# Side-chain recognition between a minibinder and a YkuD domain-containing protein

The target was a YkuD domain-containing protein from Pseudomonadota.

Target sequence: MMRNWFWAVILCVLPISTQAFDFQSFKKSRKVVVHADRAELCFTDTQDCHPVLLGKTTPKGKFDLTIYATDKAGYGGDVIGFKQENDFLFALHRVWTLKPEEHRLERIASARVSDRIMTNGCINVENAVYDKLKQYFVLEVI

Starting binder sequence: MSQRELLKAYLREAIPVLREYAKENGYSEEELEKGIIQLVEDFKSILKKFQEDGLSKRDFRYKQ

Structure prediction before any mutation:
Amino acid sequence: MMRNWFWAVILCVLPISTQAFDFQSFKKSRKVVVHADRAELCFTDTQDCHPVLLGKTTPKGKFDLTIYATDKAGYGGDVIGFKQENDFLFALHRVWTLKPEEHRLERIASARVSDRIMTNGCINVENAVYDKLKQYFVLEVI
Amino acid sequence: MSQRELLKAYLREAIPVLREYAKENGYSEEELEKGIIQLVEDFKSILKKFQEDGLSKRDFRYKQ
Repeated sequence: MMRNWFWAVILCVLPISTQAFDFQSFKKSRKVVVHADRAELCFTDTQDCHPVLLGKTTPKGKFDLTIYATDKAGYGGDVIGFKQENDFLFALHRVWTLKPEEHRLERIASARVSDRIMTNGCINVENAVYDKLKQYFVLEVI
Repeated sequence: MSQRELLKAYLREAIPVLREYAKENGYSEEELEKGIIQLVEDFKSILKKFQEDGLSKRDFRYKQ
């Protein structure tokens, strides 16, 4: 007893796309938000939030992220730049270690927001947060 | 470390993310290849923008 299955097929639910890869939507899918008033960085895809160090001069706005190598001491070899101002680069970077008297390692671990608002404008993050940031492409500072 | 070596390290982190995004959104392998090209070009474009505004061969200064 042979059955012919002329039931075609699956209408493919997914459209056949003729458009180029939507790179801007990809970038926006890997966005981080920094809440300047809370000194806090949130990964928008996972809703994970982490304390950061930042300053009153940390720029607000939307920025592209890129990694930049540096041999300057205290940064651990690279930074994630987001805004240039003349020859200065605002960046996210590992907790800066060159002035231990500022107690930055203690400050970033503090639950008090006021203890974390103390930089000259860059955003200091814990090492594990920095490593994760390498997979993110857009920053918004609000 | 050279910017070329930094690009390689960056792509090691970013390409798996882009590949997962392409899979989740139903992009073909050809479309993914275009996305990887755009990722490289975006990285280069952002770096060029920063260096052009610097006006010199000096390394950037940071507001740590």

All structures and outcomes described here were computed, and none was measured experimentally.

## Design 1

The starting binder served as the template, the best design so far. The edit F50R replaced a phenylalanine in its second helix that lay against target T66, Q84 and L89.

The change was computed to be favorable, and this design became the template. R50 hydrogen-bonded to target T66 and the backbone of I67, and rested against Y68. Arginine, with its long stem and hydrogen-donating tip, probably suited a strand offering both an aromatic ring and polar acceptors.

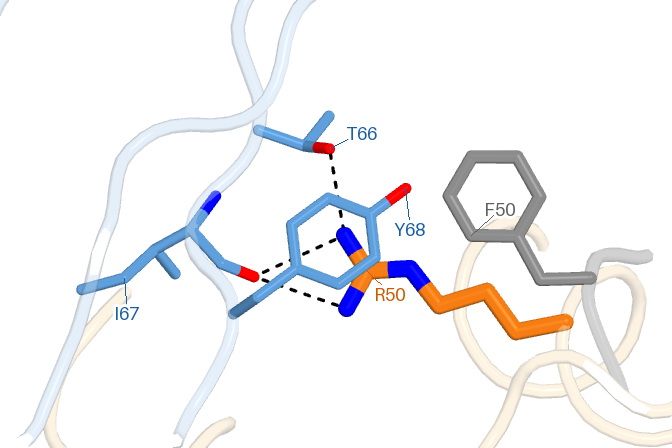
F50R near target T66, I67 and Y68, with the old binder overlaid on the new pose (old side chain gray, new orange, target residues blue). In every panel, a dashed line is a polar contact in that particular model; the text goes by what most predictions agree on, which may be fewer bonds.

## Design 2

R61K, Y62I and Q64N altered the binder's C-terminal tail. R61 had paired its backbone with target D87 and L89, Y62 had filled a site around T70, K72, Y75, V79 and L89, and Q64 had met Y75 and W96.

The set was computed to be neutral, and the template stayed. K61 kept the backbone pairing, which needs no particular side chain. I62 lost target L89 and a hydrogen bond to T70, while N64 added one to N120, so losses and gains may have balanced.

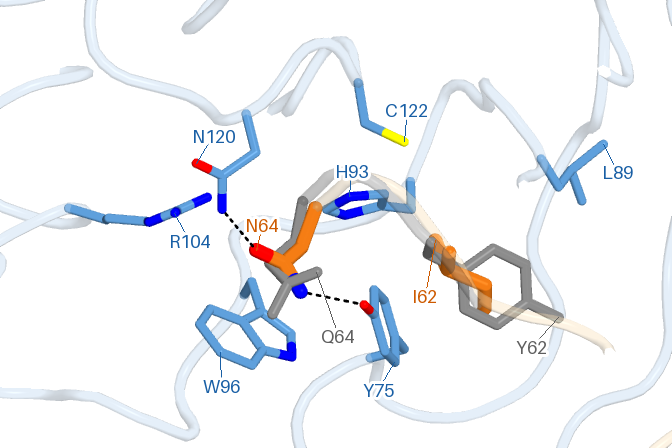
Q64N and Y62I among target Y75, L89, W96 and N120.

## Design 3

Y62I and Q64N were joined by L6A and Q38E. In the binder's first helix, L6 had touched target I67, while Q38 in the second had touched F23.

This combination was computed to be unfavorable. The tail edits behaved as before and E38 still met target F23, but A6 had no stable partner. Shortening the leucine was a plausible cause, although the added charge at position 38 could not be excluded.

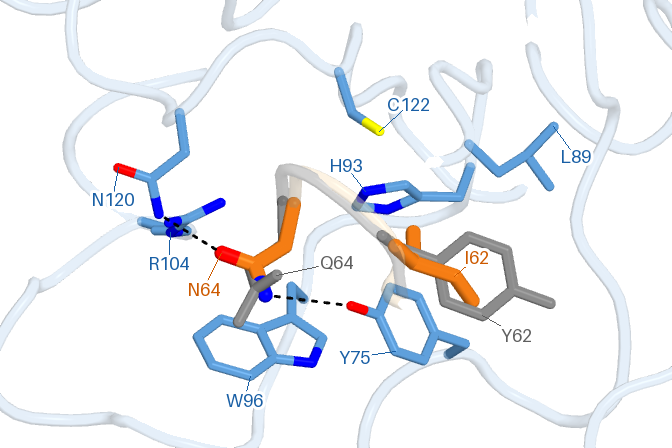
Q64N and Y62I beside target Y75, W96 and N120.

## Design 4

The edits were E13R, F43D and K63M. Binder E13 had contacted target K134 and Q135, F43 had leaned on I67, and K63 had lain along F88, F90 and N120.

The result was computed to be strongly unfavorable, even though R13 found hydrogen bonds to the target backbone and M63 retained the lysine's packing. D43 lost target I67, and M63 lost a backbone bond to G121. Placing a carboxylate beside a nonpolar side chain may have been costly, but no edit was isolated.

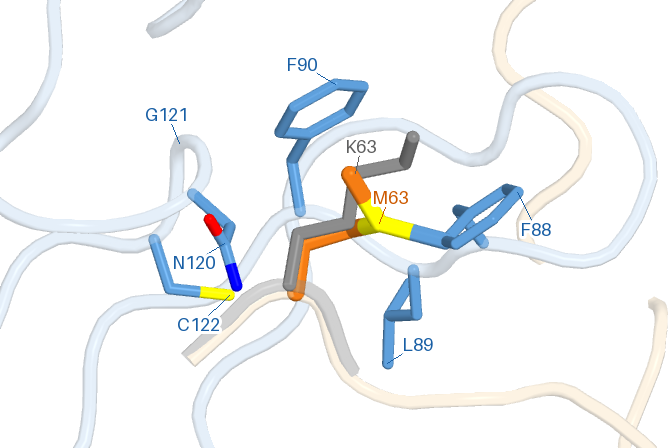
K63M alongside target F88, F90, N120 and G121.

## Design 5

Y27I, F43S and Y62F were made together. Y27, between the binder's helices, had rested on target Q19 and F21. F43 had touched I67, and Y62 had hydrogen-bonded to T70.

Their net effect was computed to be neutral. I27 only grazed its partners and S43 had none, while F62 preserved the ring's packing without the hydrogen bond. Binder Q3 and L6 gained contact with target A69, perhaps compensating. Neither the ring at 43 nor the hydroxyl at 62 appeared essential.

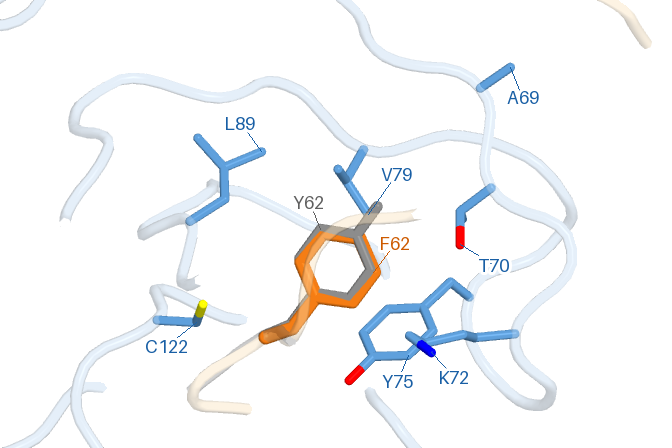
Y62F among target T70, K72, Y75, V79 and L89.

## Design 6

L6K exchanged the binder leucine that lay against target I67 for a lysine.

On its own, this edit was computed to be strongly unfavorable. K6 held no steady contact, and binder E13 and E20 lost polar links to target Q135 and R30. A charged, flexible side chain was probably a poor substitute for leucine's branched hydrocarbon, unsettling the first helix more widely.

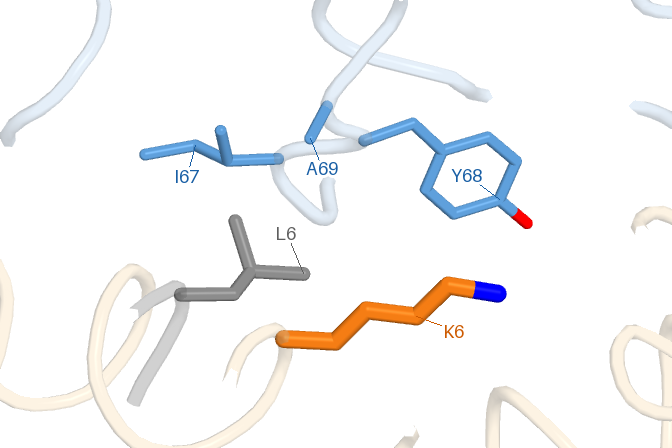
L6K beside target I67, Y68 and A69.

## Design 7

This design combined M1R, L6F, E13Y and F60L. Binder M1 had touched target A69, L6 had met I67, E13 had reached K134 and Q135, and F60 had covered Y68, Q84, D87 and L89.

Together they were computed to be strongly unfavorable. R1 lost its contact, and F6 met target Y68 instead of I67. Y13 engaged I67 and K134, and L60 kept most of the old packing. Position 6 may have required a particular shape as well as hydrophobicity, though the other edits could have contributed.

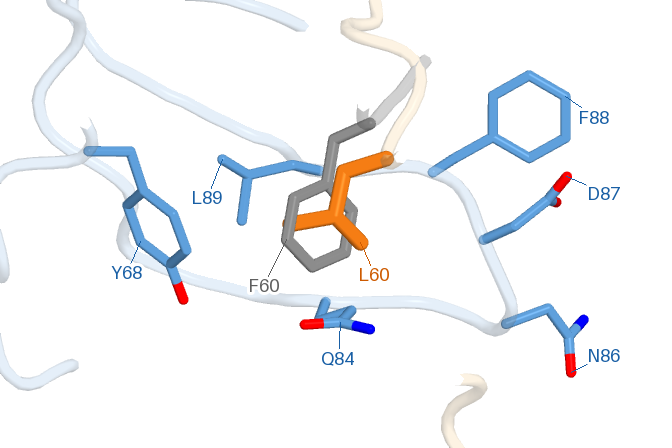
F60L near target Y68, Q84, D87 and L89.

## Design 8

F60V placed a small branched side chain in the binder's tail, where the ring had spanned target Y68, Q84, D87 and L89.

The edit was computed to be neutral and was not kept. V60 retained Y68 and L89 but gave up the polar pair, suggesting that the ring's extra reach contributed little.

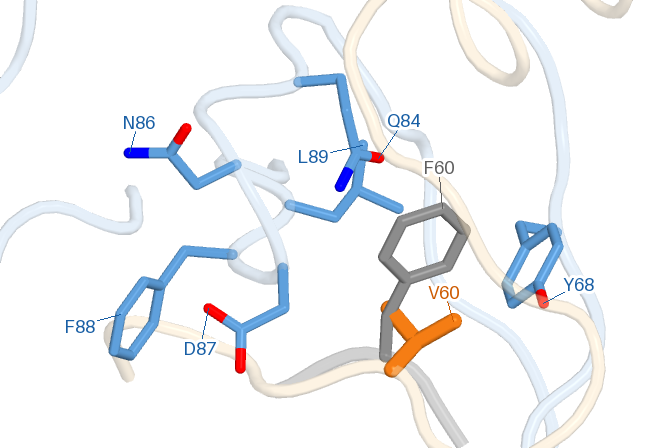
F60V near target Y68, Q84, D87 and L89.

## Design 9

L6K was combined with A14Q, I46K and Q64E. Binder L6, A14 and I46 had packed against target I67, F137 and T66, respectively, and Q64 had hydrogen-bonded to Y75.

The outcome was computed to be strongly unfavorable. Q14 and K46 formed hydrogen bonds to the target backbone, but K6 merely brushed A69 and E64 lost the bond to Y75. L6K alone had been very costly, so the other edits could not be judged.

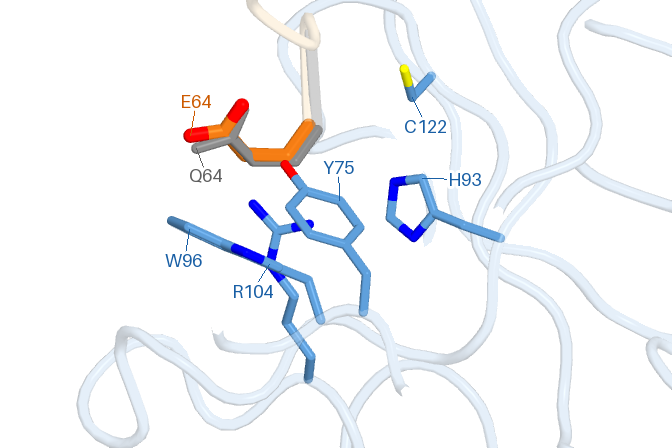
Q64E beside target Y75, W96 and R104.

## Design 10

R58K, F60A and R61K all fell in the binder's tail. R58 had lacked a stable partner, F60 had covered the patch around target Y68 and L89, and R61 had paired with the backbone of D87 and L89.

Computation found the changes neutral. K58 remained free and A60 made only glancing contact, while K61 kept the pairing and formed a salt bridge with target D87. The tail's grip here seemed to depend mainly on its backbone.

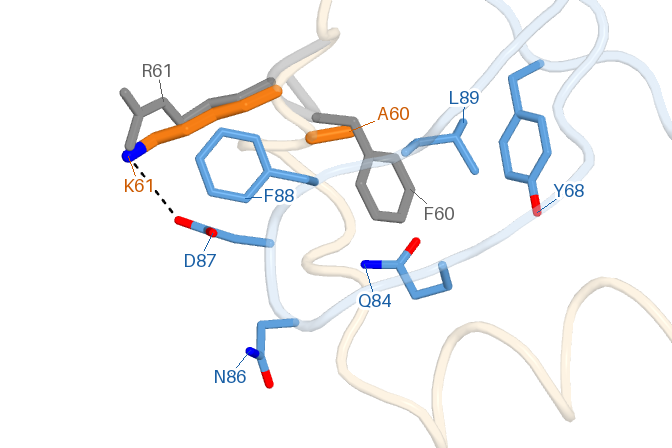
R61K and F60A near target D87, F88 and L89.

## Design 11

The edits were L32A, D42S, R50F and S56K. Binder L32 had grazed target F21, D42 and S56 had lacked steady partners, and R50 had engaged T66, I67 and Y68.

The group was computed to be neutral. A32 and K56 stayed free, S42 touched target F23, and F50 packed against T66 and Y68. New hydrogen bonds from binder Q3 to the backbone of target I67 and A69 may have offset the loss of the arginine's bonds.

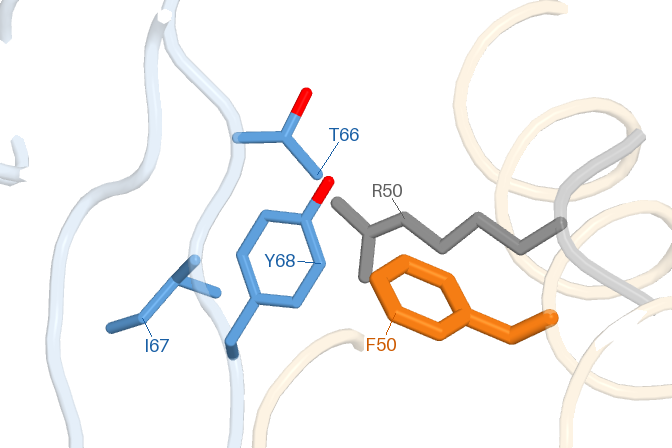
R50F beside target T66, I67 and Y68.

## Design 12

R50H shortened the binder side chain that had hydrogen-bonded to target T66 and I67 and lain against Y68.

This substitution was computed to be unfavorable. H50 bonded instead to target Y68 and the backbone of D64, and touched F82. Binder Y10 and F43 lost their packing on target F137 and I67. Histidine could still form hydrogen bonds, but perhaps only in an arrangement that compromised contacts elsewhere.

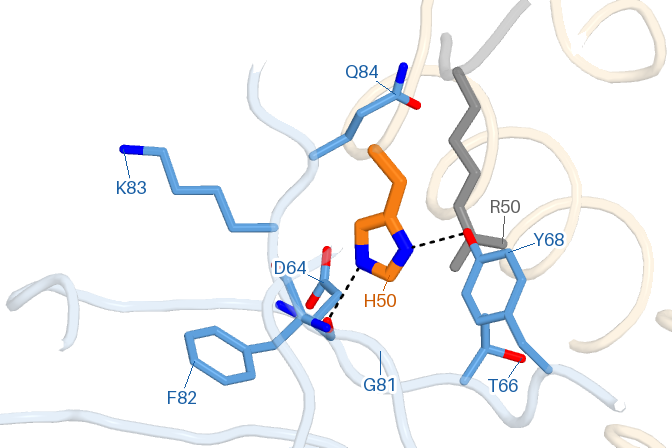
R50H near target D64, T66, Y68 and F82, with the old binder overlaid on the new pose.

## Design 13

F43Q and K49R, in the binder's second helix, accompanied F60V. F43 had touched target I67, K49 had lacked a steady partner, and F60 had covered the patch around L89.

The combination was computed to be favorable and became the template. Q43 hydrogen-bonded to target T66 and the backbone of L65, R49 formed a salt bridge with D64, and V60 retained only L89. Because F60V alone had been neutral, the gain probably came from one or both helix edits, which supplied polar partners for this stretch of the target.

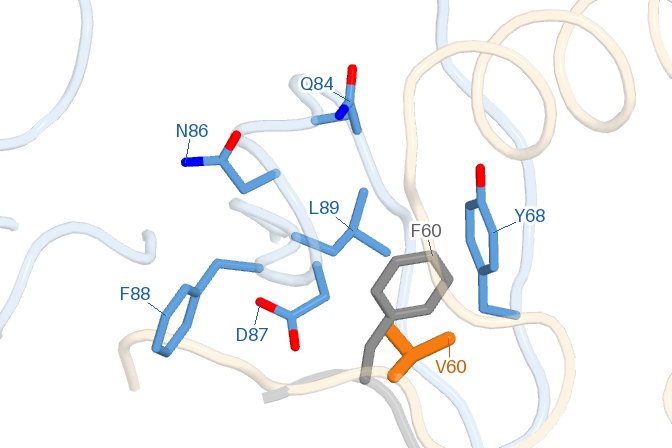
F60V near target Y68, Q84, D87 and L89.

## Design 14

Y10M replaced a tyrosine in the binder's first helix that sat among target T66, I67, K134 and F137.

The edit was computed to be neutral, leaving the template unchanged. M10 kept all of these contacts except T66, so a long, flexible, nonpolar side chain could apparently stand in for the ring.

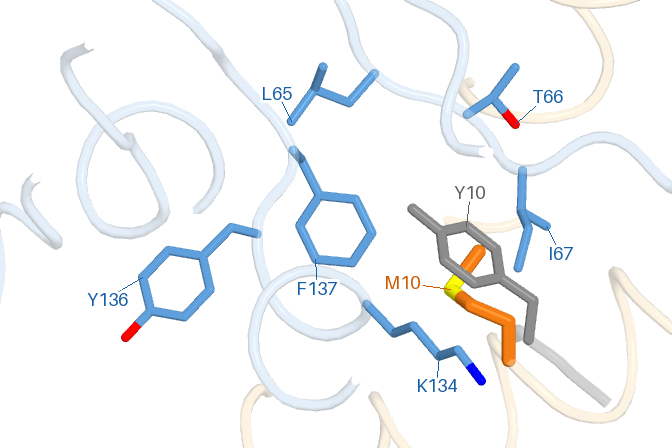
Y10M among target T66, I67, K134 and F137.

## Design 15

Y10T, E13I, L18F and I46Y involved both binder helices. Y10 had occupied the site between target I67 and F137, and E13 had grazed K134. L18 had lain against F21 and F26, and I46 against D64 and T66.

The design was computed to be strongly unfavorable, and its placement on the target was too uncertain for contacts to be read. Shrinking one packed side chain while enlarging others may have spoiled the fit, but this remained conjecture.

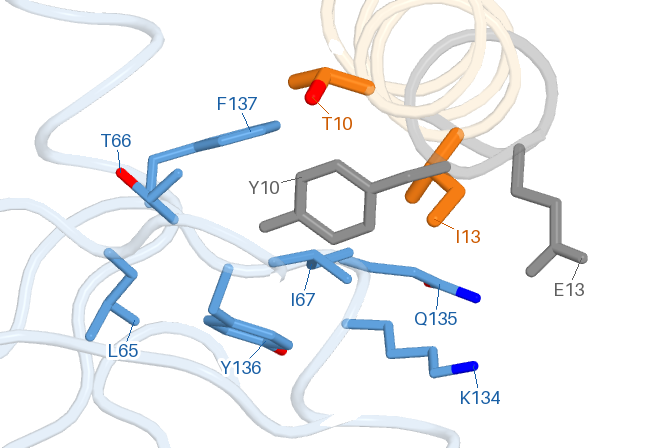
Y10T and E13I with target I67, K134 and F137.

## Design 16

This design carried L6I, Y10F, D42E and D59H. Binder L6 had nestled among target I67, Y68, A69 and D78, with Y10 reaching T66, I67, K134 and F137. D42 and D59 had formed salt bridges with target K27 and K72, respectively.

Though mostly conservative, the edits were computed to be strongly unfavorable. I6 kept only target Y68, and F10 only F137. E42 preserved its bridge but approached the like-charged target D64, and H59 lost its bridge. Poorer packing and poorer charge pairing could both have contributed.

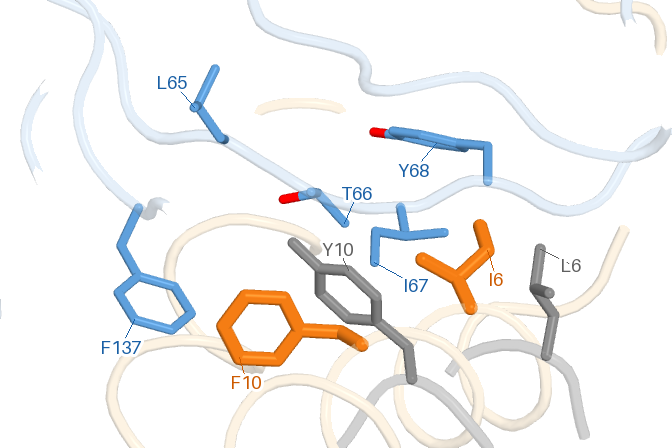
Y10F and L6I near target T66, I67, Y68 and F137, with the old binder overlaid on the new pose.

## Design 17

The edits were L32Y, G35L, R50H and D53E. Binder L32 and G35 had skimmed target F21, with G35 also near F23. R50 by now hydrogen-bonded to Y68 and the backbone of D64, G81 and F82, while the backbone of D53 bonded to Q84.

This set was computed to be strongly unfavorable. L35 packed against target F23, but Y32 and E53 had no stable partners. H50 kept the bond to Y68 and lost those to the backbone. As in design 12, histidine probably replaced arginine poorly, though it need not have caused the whole decline.

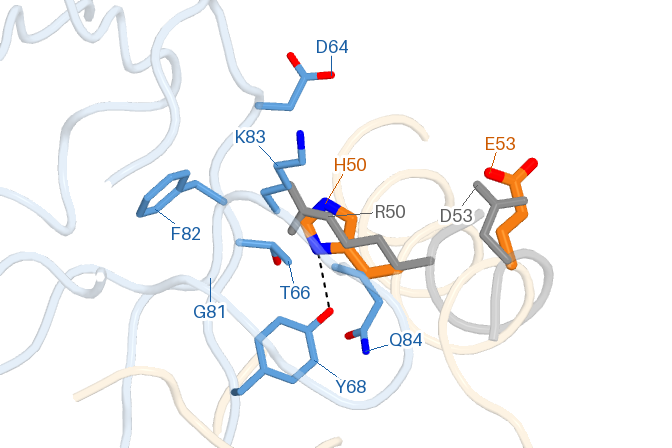
R50H and D53E near target D64, Y68, G81, F82 and Q84.

## Design 18

L55A, K57P, R61K and Q64N reshaped the binder's tail. L55 had touched target Y68, Q84, D87 and L89, and K57 had been free. R61 had formed a salt bridge with D87, and Q64 had rested on Y75 and W96.

These edits were computed to be favorable and were kept. P57 took over contact with target Y68 as A55 relinquished it. K61 lost the bridge but kept its backbone pairing, and N64 hydrogen-bonded to Y75. R61K and Q64N had appeared together in a neutral design, so the smaller alanine and rigid proline may have helped seat the tail, although neither was tested alone.

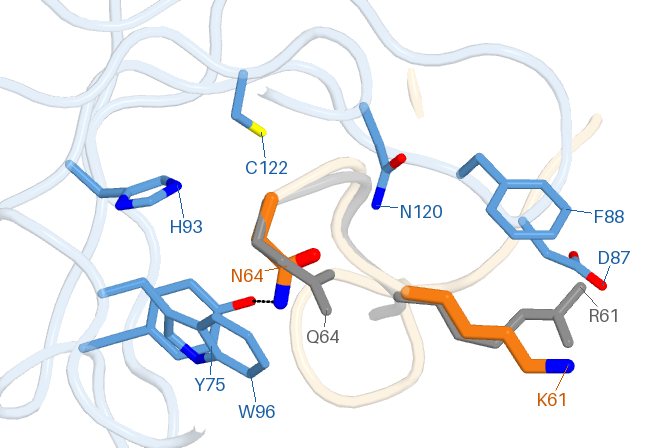
Q64N and R61K near target Y75, D87, F88 and W96.

## What the predictions favor

Design 18 was the best overall, carrying F43Q, K49R, F50R, L55A, K57P, F60V, R61K and Q64N. It was computed to be far more favorable than the starting binder, with a confidently predicted interface.

Final binder sequence: MSQRELLKAYLREAIPVLREYAKENGYSEEELEKGIIQLVEDQKSILKRRQEDGASPRDVKYKN

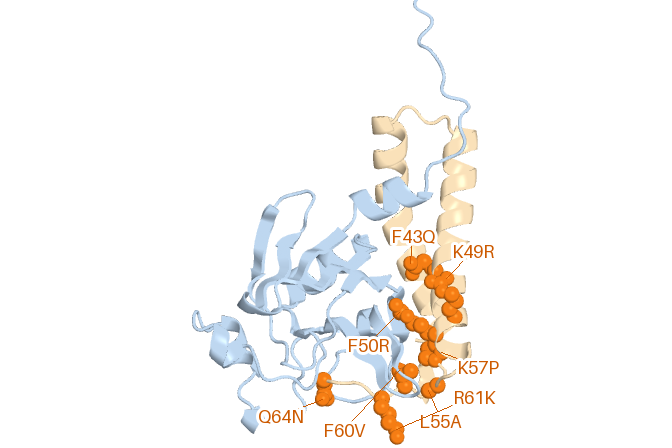
The final complex, with the target pale blue, the binder pale orange and side chains that differ from the start as orange spheres.

In the binder's first helix, the predictions favored leucine at 6, against target I67 to A69, and a large side chain such as tyrosine or methionine at 10. Binder V17, L18 and Y21 covered the target's aromatic F21 and F26 region, though none was varied alone.

In the second helix, they favored long hydrogen-bond donors facing the target strand from D64 to Y68: arginine at 50 and, as a pair, glutamine at 43 and arginine at 49. In the tail, they favored backbone pairing with target D87, L89, G121 and C122, a nonpolar or aromatic side chain at 62 and an amide at 64. Small residues sufficed at 60, and alanine at 55 with proline at 57 belonged to a favorable set.

The clearest things to avoid were lysine at 6 and histidine at 50. Every design that replaced binder L6 was computed to be unfavorable, and new hydrogen bonds elsewhere did not make up the loss.